# Antibody Fv variants against a YdhG-like domain-containing protein

The target was a bacterial YdhG-like domain-containing protein.

Target sequence: MPGWKRQIGQRIDAIVTRVCPDVQKAVKWNTPLYGKEDGRFFAMYCYRNYVQLTFLRGTSLTPVPPVSSKMEGTRYVHIRENDVLDEALIADWIVQASRLPGVKL

Starting Fv, numbered sequentially along each chain: VH: QVQLVQSGAEVKKPGSSVKVSCKASGYTETLYAISWVRQAPGQGLEYLGYIILKSGITNYNDKFKGRVTITADKSTSTAYMELSSLRSEDTAVYYCARLYVDWYSRRLDVWGQGTMVTVSS VL: DVVMTQSPLSLPVTLGQPASISCRSSQSLVDSNGDNLLYWFQQRPGQSPRRLIYKASNRASGVPDRFSGSGSGTDFTLKISRVEAEDVGVYYCMQLLAVLATFGQGTKLEIK

Predicted starting complex, target first:
């Protein structure tokens, strides 16, 4: 994994931990999953050319994350190497997502 | 149809603090974030930072980090900017502006009337 | 820090003549979608800034068609095809590619 993807992953993990101190972390299908007692709300995955952030109830967030999914309710963000990372927006999305009903995976 | 109305002018001594308010009215359901921008006399515009109103999450210009604090009161749709350890160089008109945020789009499209802050002995 | 540099800083213009303002950024303002995150604002004397142009070339609502924006990457231009008396003021370019905006120094447009 290129160093820029690992750095982004570490930054996003730190954001989740900071805004959701009681978050339950797991790895399933080589994918970090973030959740609470009622299910998951957020995940990350590293693709060749981008880091994917997954919001399992993304259509209920404000603003709605940009990338659509075949999974109902799910939206993605694709972070590419040269993107400027808006950590405040990501933190706000994670706060919102953590307050929605979880998704059982 | 969002309007931003700021608090009145302030005269402050060096070393003190100032807190400027920015109250939103009108159609505030789409109001996501408020930015703060300042303009020293005869100078250009300088961005201070923003706050996401519902979460209270902030982002600050590193130049002002440690001296600027941006807060919000969700019940009154009001944002606040506090600048501490004032210097004469902080004399400026301070504007609030609505920050529209999407992952691919950011705009400063509604501006308050400005608040003059004068720092003098 | 993305540095925005405008020229000229003072622009006297005869009524009815064209005006052109240049803005250069220290780094490319092209985002991952190919959009140029460059904006132009007008500030009339004693007023708050008003958005004229967004994403380099798109006029904001209510902006007369004599205003146009062009450019890409690091070099951008605001043009006024025929200057009117109401166009007096200071014009700023601004970037929003970085999460926090930075502005050019401003160009003061005056009528000769």
């Amino acid at each position: 994994m290129p160093g820029w993807k690992r750095q982004i992953g570490q930054r996003i993990d730190a954001i989740v931990t900071r805004v959701c101190p009681d978050v339950q972390k797991a790895v399933k299908w080589n994918t970090p999953l973030y959740g609470k007692e009622d299910g998951r709300f957020f995940a990350m995955y590293c693709y060749r050319n981008y880091v994917q952030l997954t919001f399992l109830r993304g259509t209920s967030l404000t603003p709605v994350p940009p990338v659509s999914s075949k999974m109902e309710g799910t939206r993605y963000v694709h972070i590419r190497e040269n993107d400027v990372l808006d950590e405040a927006l990501i933190a706000d999305w994670i706060v919102q997502a953590s307050r929605l009903p979880g998704v059982k995976l | 149809q969002v309007q931003l109305v700021q608090s009145g002018a302030e005269v402050k001594k060096p070393g003190s603090s100032v807190k400027v308010s920015c109250k939103a009215s009108g159609y505030t359901e789409t109001l996501y974030a408020i930015s703060w921008v300042r303009q020293a006399p005869g100078q250009g515009l300088e961005y201070l930072g923003y706050i996401i109103l519902k979460s209270g999450i902030t982002n600050y210009n590193d130049k002002f980090k440690g001296r600027v604090t941006i807060t919000a009161d969700k019940s009154t749709s009001t944002a606040y900017m506090e600048l501490s350890s004032l210097r004469s160089e902080d004399t400026a008109v301070y504007y609030c502006a609505r920050l529209y945020v999407d992952w691919y789009s950011r705009r400063l499209d509604v501006w308050g009337q400005g608040t003059m802050v004068t720092v003098s002995s | 820090d993305v540095v925005m540099t405008q020229s000229p800083l003072s622009l006297p213009v005869t009524l009815g003549q064209p005006a052109s303002i240049s803005c250069r950024s220290s780094q490319s303002l092209v985002d991952s979608n190919g959009d140029n995150l460059l904006y132009w604002f007008q500030q009339r004397p004693g007023q708050s800034p008003r958005r004229l142009i967004y994403k380099a070339s798109n006029r904001a609502s209510g902006v007369p068609d004599r205003f146009s924006g062009s450019g890409s990457g690091t070099d951008f231009t605001l043009k006024i095809s025929r200057v009117e008396a109401e166009d007096v003021g200071v014009y700023y370019c601004m970037q929003l590619l970085a999460v926090l905006a930075t502005f050019g120094q401003g160009t003061k447009l005056e009528i000769k």

All structures and binding effects described here came from computation, not measurement.

Mutant 1. The starting Fv, the first reference, received I to Y at VH position 57, Y to F at VH position 104 and V to I at VL position 99. VH I57 had rested against target A88, A91 and D92, VH Y104 against target P66, and VL V99 against target D86. Basically, the substitutions pushed predicted binding sharply downward. No reliable complex emerged, so contacts could not explain the loss.

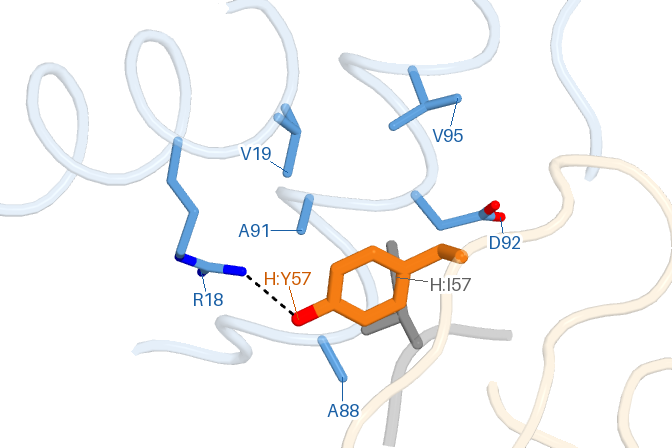
I (gray) to Y (orange) at VH position 57, with target residues including A88, A91 and D92 in blue. Only one of the repeated predictions is pictured each time, with dashes for its possible hydrogen bonds; only those that persist from model to model count as bonds in the text.

Mutant 2. The substitutions were D to R at VL position 31 and A to I at VL position 98. VL D31 had lacked a stable partner, and VL A98 had only grazed target V84. With this pair, the Fv was predicted to bind far more avidly, and it became the reference. VL R31 formed a salt bridge with target D86 and hydrogen-bonded to the target V84 backbone, while VL I98 remained peripheral. VH Y50 and VL V99 lost their contacts with target D86. Removing a carboxylate near this acidic loop may have helped, although neither substitution was tested alone.

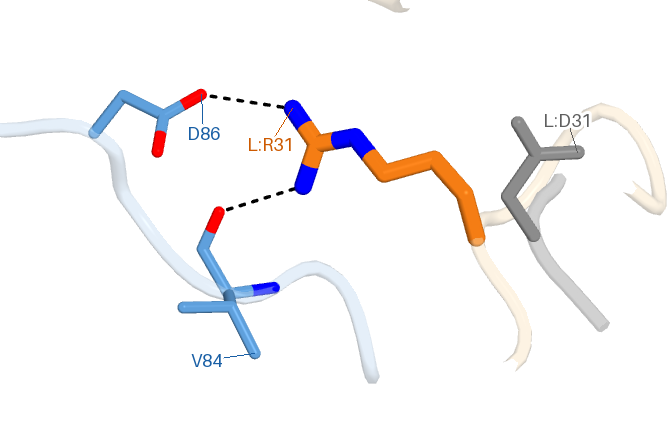
D to R at VL position 31, with target V84 and D86.

Mutant 3. I to L at VH position 57 accompanied S to W at VL position 32. The isoleucine had covered target A88, A91 and D92, and the serine had hydrogen-bonded to target D83. Benchmarked against the reference, the mutant ranked far lower for predicted binding. Its placement was uncertain, leaving a lost hydrogen bond or a poor steric fit as conjectures.

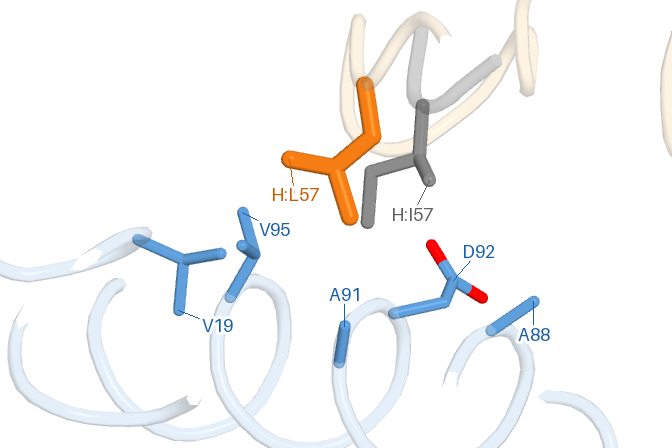
I to L at VH position 57, with target A88, A91 and D92.

Mutant 4. This combined E to F at VH position 29, N to T at VH position 59 and R to Q at VL position 31. Only the arginine had held steady contacts, with target V84 and D86. In silico, affinity improved over the reference, and all three substitutions were carried forward. VH T59 brushed target A88, while VH F29 and VL Q31 made no lasting contact. Elsewhere, VH L31 gained packing against target T62, and target D92 gained a backbone hydrogen bond with VH S55 while losing its bond to VH Y32. The arginine's salt bridge was evidently dispensable here, and the benefit may have come indirectly, through resettled VH loops.

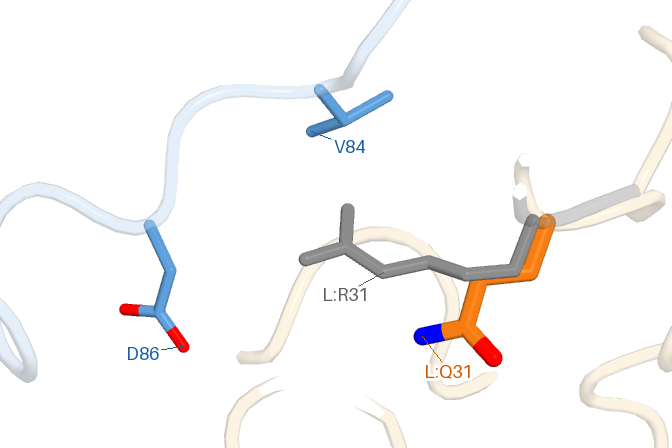
R to Q at VL position 31, with target V84 and D86.

Mutant 5. I to Y at VH position 57 was paired with T to N at VH position 59. The isoleucine had lain against target A88, A91 and D92, with the threonine just reaching A88. Basically, the pair drove computed binding steeply downward. VH Y57 kept target A88 and A91 but lost D92, VH N59 had no stable partner, and VL S32 lost its hydrogen bond to target D83. The tyrosine ring may have fitted the helix poorly, though the reversion could also have contributed.

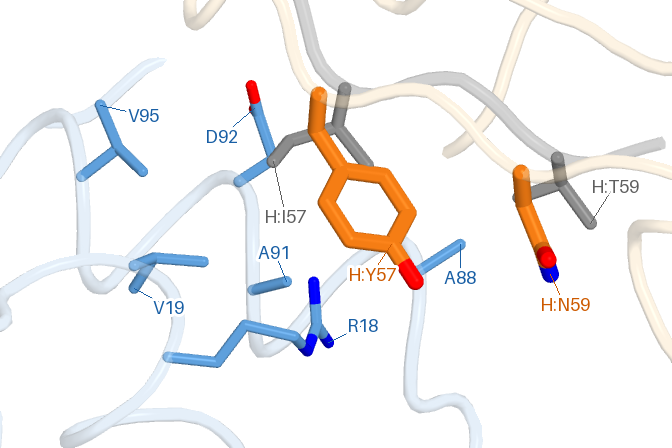
I to Y at VH position 57 and T to N at VH position 59, with target A88, A91 and D92.

Mutant 6. The substitutions were K to Y at VH position 54, I to F at VH position 57 and L to F at VL position 97. The lysine had touched target T62 and Q96, the isoleucine target A88, A91 and D92, and the leucine target V84. With these three aromatics, the Fv was expected to bind less avidly. VH Y54 kept only target Q96, and VL F97 stayed on target V84. VH F57 left target A88 and reached V19 and V95, while VH S55 lost target V95. The larger rings seemed to redistribute packing without improving it.

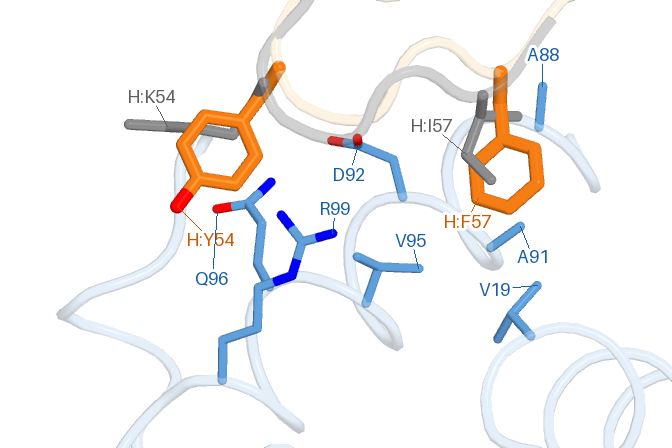
I to F at VH position 57 and K to Y at VH position 54, with target V19, A91, D92, V95 and Q96.

Mutant 7. I to L at VH position 52 came with R to F at VH position 106. The isoleucine had sat against target A88 and D92, and the arginine had formed a salt bridge with target D86. Set against the reference, the mutant ranked lower for modelled binding. VH L52 kept the same partners, while VH F106 lay against target D86. A phenyl ring cannot balance a carboxylate's charge, so the missing salt bridge was the likelier cause.

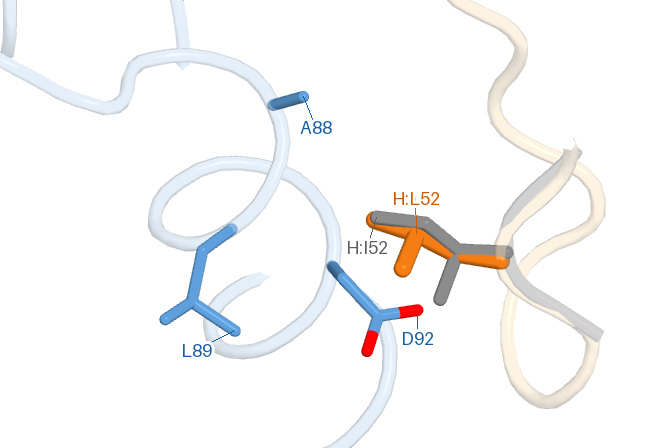
I to L at VH position 52, with target A88, L89 and D92.

Mutant 8. This carried S to D at VH position 55 and D to K at VH position 102. The serine had hydrogen-bonded to target D92 and touched V95, and the aspartate had leaned on target P63. In silico, affinity declined severely relative to the reference. No dependable pose was obtained. Repulsion between VH D55 and target D92 was plausible, but could not be separated from the lysine's effect.

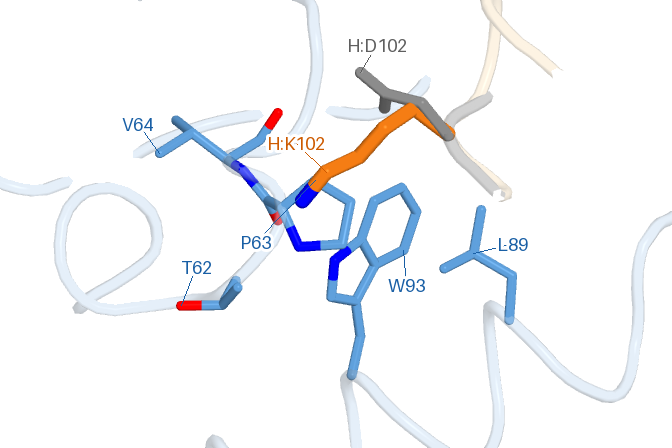
D to K at VH position 102, laid onto the reference pose, with target T62, P63 and V64.

Mutant 9. L to H at VH position 31 was combined with Y to N at VH position 104. The old residues had packed against target T62 and P66, respectively. Basically, these substitutions sent predicted binding far downward. VH H31 still met target T62, but VH N104 scarcely reached target P66. Aromatic rings pack well against proline, so losing that surface probably contributed.

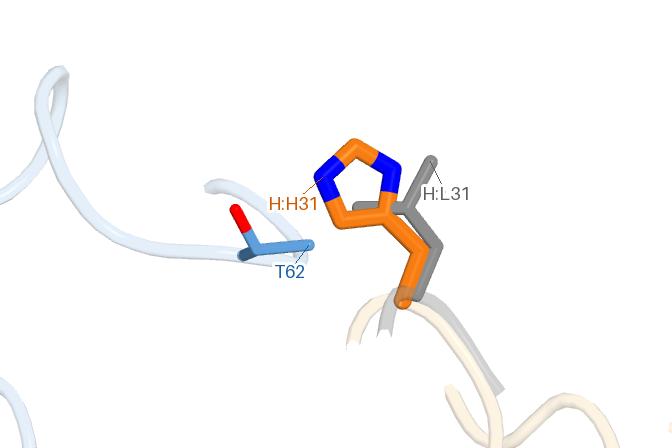
L to H at VH position 31, with target T62.

Mutant 10. The substitutions were S to T at VH position 55 and V to E at VL position 99. The serine had hydrogen-bonded to target D92 and packed against D92 and V95, while the valine had skimmed target D86. With both changes, the Fv was predicted to bind more avidly, and it became the reference. VH T55 preserved the serine's contacts and added target Q96, plausibly through its extra methyl group. VL E99 hydrogen-bonded to the target A88 backbone, despite lying near the like charge of target D86. Either new contact might have outweighed that repulsion.

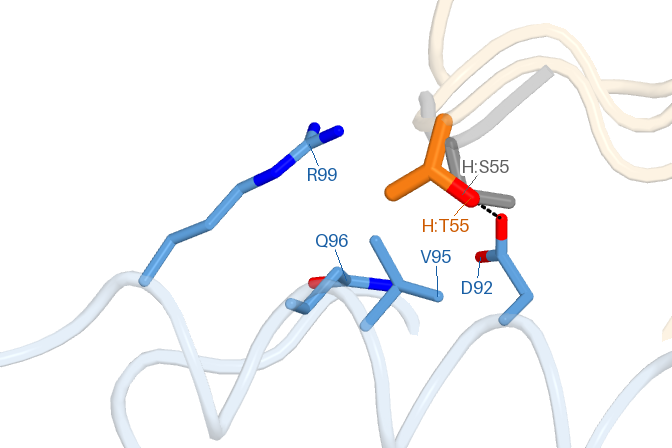
S to T at VH position 55, with target D92, V95 and Q96.

Mutant 11. I to Y at VH position 57 accompanied Y to W at VH position 104. The isoleucine had contacted target A88, A91 and D92, and the original tyrosine target P66. Benchmarked against the reference, the mutant ranked lower for computed binding. VH Y57 gained a hydrogen bond to target R18 but again lost D92, and VH W104 only brushed target P66. The new bond apparently did not compensate for poorer packing.

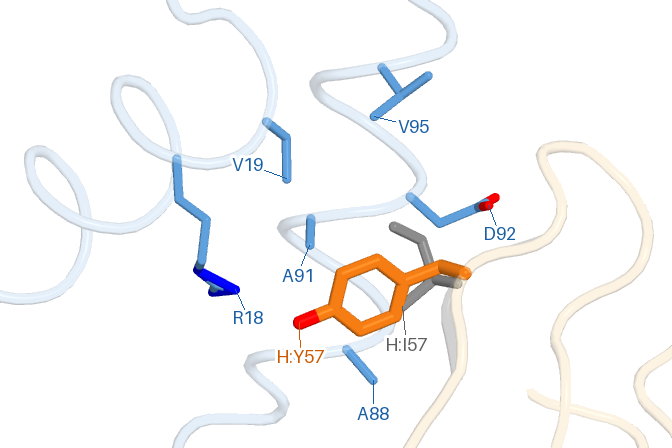
I to Y at VH position 57, with target R18, A88, A91 and D92.

Mutant 12. This paired D to Y at VH position 102 with R to T at VH position 106. The aspartate had rested on target P63, and the arginine had formed an ion pair with target D86. In silico, affinity fell far below that of the reference. The complex could not be placed reliably. Threonine could not have kept the salt bridge, consistent with mutant 7, although the bulky tyrosine may also have interfered.

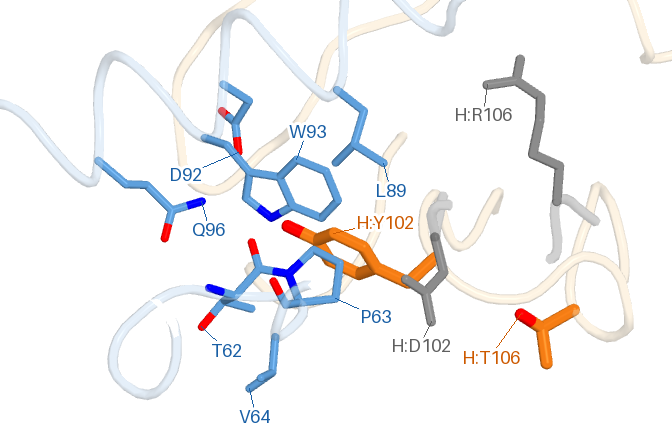
D to Y at VH position 102 and R to T at VH position 106, laid onto the reference pose, with target P63, L89 and W93.

Mutant 13. T to Y at VH position 55 came with E to I at VL position 99. The threonine had hydrogen-bonded to target D92 and touched V95 and Q96, while the glutamate, near target D86, had bonded to the A88 backbone. Basically, the pair pushed modelled binding strongly downward. No trustworthy pose resulted. Tyrosine may have been too large to sit against the helix, and the isoleucine side chain could not hydrogen-bond.

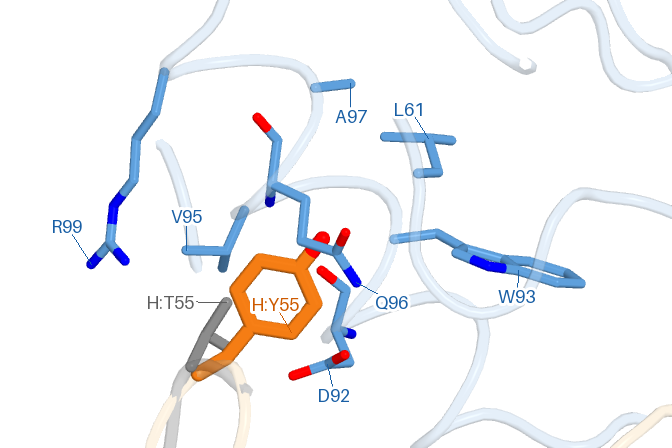
T to Y at VH position 55, laid onto the reference pose, with target D92, V95 and Q96.

Mutant 14. VH received L to S at position 31, I to R at position 52 and W to I at position 103. The leucine had touched target T62, and the isoleucine target A88 and D92. The tryptophan had nestled among target P66, V77, I79, D86, L89, I90 and W93. With these substitutions, the Fv was expected to bind far less avidly. VH I103 retained only target P66, and VH S31 hardly reached target T62. VH R52 formed a salt bridge with target D86, but VH Y50 and VH I57 both lost target A88. Vacating the largely hydrophobic pocket was probably a major cost.

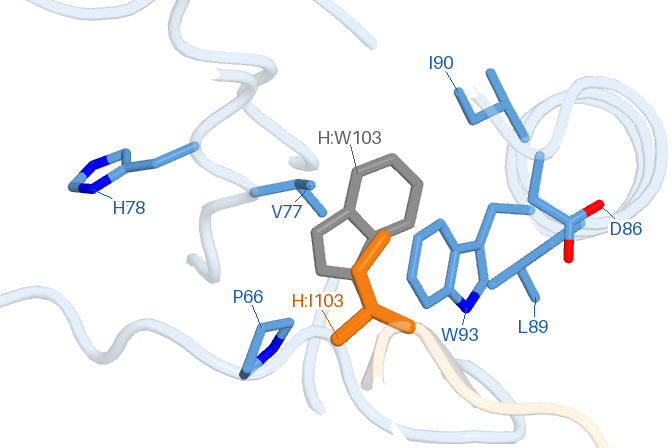
W to I at VH position 103, with target P66, V77, L89, I90 and W93.

Mutant 15. L to T at VH position 31 was paired with W to M at VH position 103. The leucine had met target T62, and the tryptophan had occupied the pocket around target V77, L89 and W93. Compared with the reference, the mutant ranked far lower for predicted binding. Its contacts could not be assigned with confidence. Flexible methionine may have been a poor replacement for the broad indole ring, though every mutant altered at VH position 31 had also fared badly.

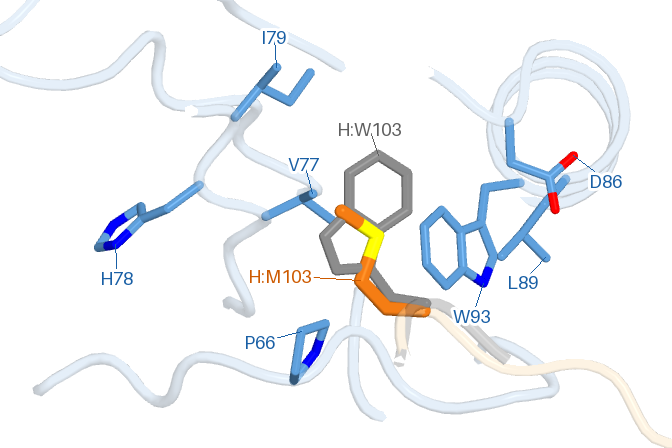
W to M at VH position 103, with target P66, V77, I79, L89 and W93.

Mutant 10 was the best design overall, with predicted binding far above the start and a confidently modelled interface. It carried VH F29, T55 and T59 and VL Q31, I98 and E99.

Final Fv: VH: QVQLVQSGAEVKKPGSSVKVSCKASGYTFTLYAISWVRQAPGQGLEYLGYIILKTGITTYNDKFKGRVTITADKSTSTAYMELSSLRSEDTAVYYCARLYVDWYSRRLDVWGQGTMVTVSS VL: DVVMTQSPLSLPVTLGQPASISCRSSQSLVQSNGDNLLYWFQQRPGQSPRRLIYKASNRASGVPDRFSGSGSGTDFTLKISRVEAEDVGVYYCMQLLIELATFGQGTKLEIK

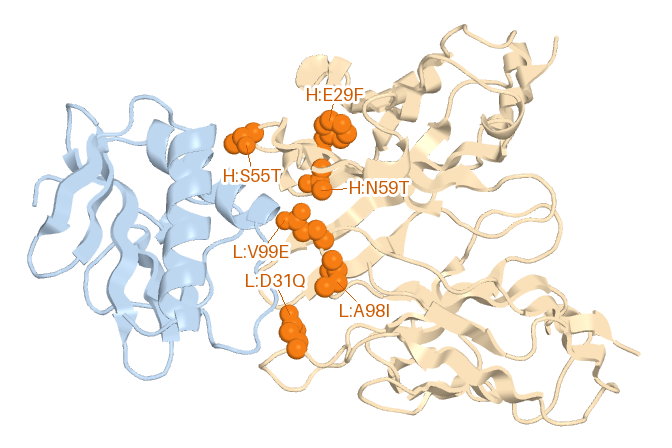
The final complex, with the target pale blue, the Fv pale orange and side chains differing from the start as orange spheres.

Because substitutions always came in groups, preferences at single positions remained inferences. The predictions favored tryptophan at VH 103 in the hydrophobic pocket, tyrosine at VH 104 against target P66, leucine at VH 31 against target T62 and arginine at VH 106 opposite target D86. Along the target helix from A88 to Q96, they favored isoleucines at VH 52 and 57, a small hydroxyl-bearing threonine at VH 55 and a hydrogen-bond acceptor at VL 99. Beside the target's acidic loop, they favored neutral polar residues at VL 31 and 32. They disfavored designs with aromatics or leucine at VH 57, an acidic or bulky residue at VH 55, a smaller side chain at VH 103, or no positive charge at VH 106.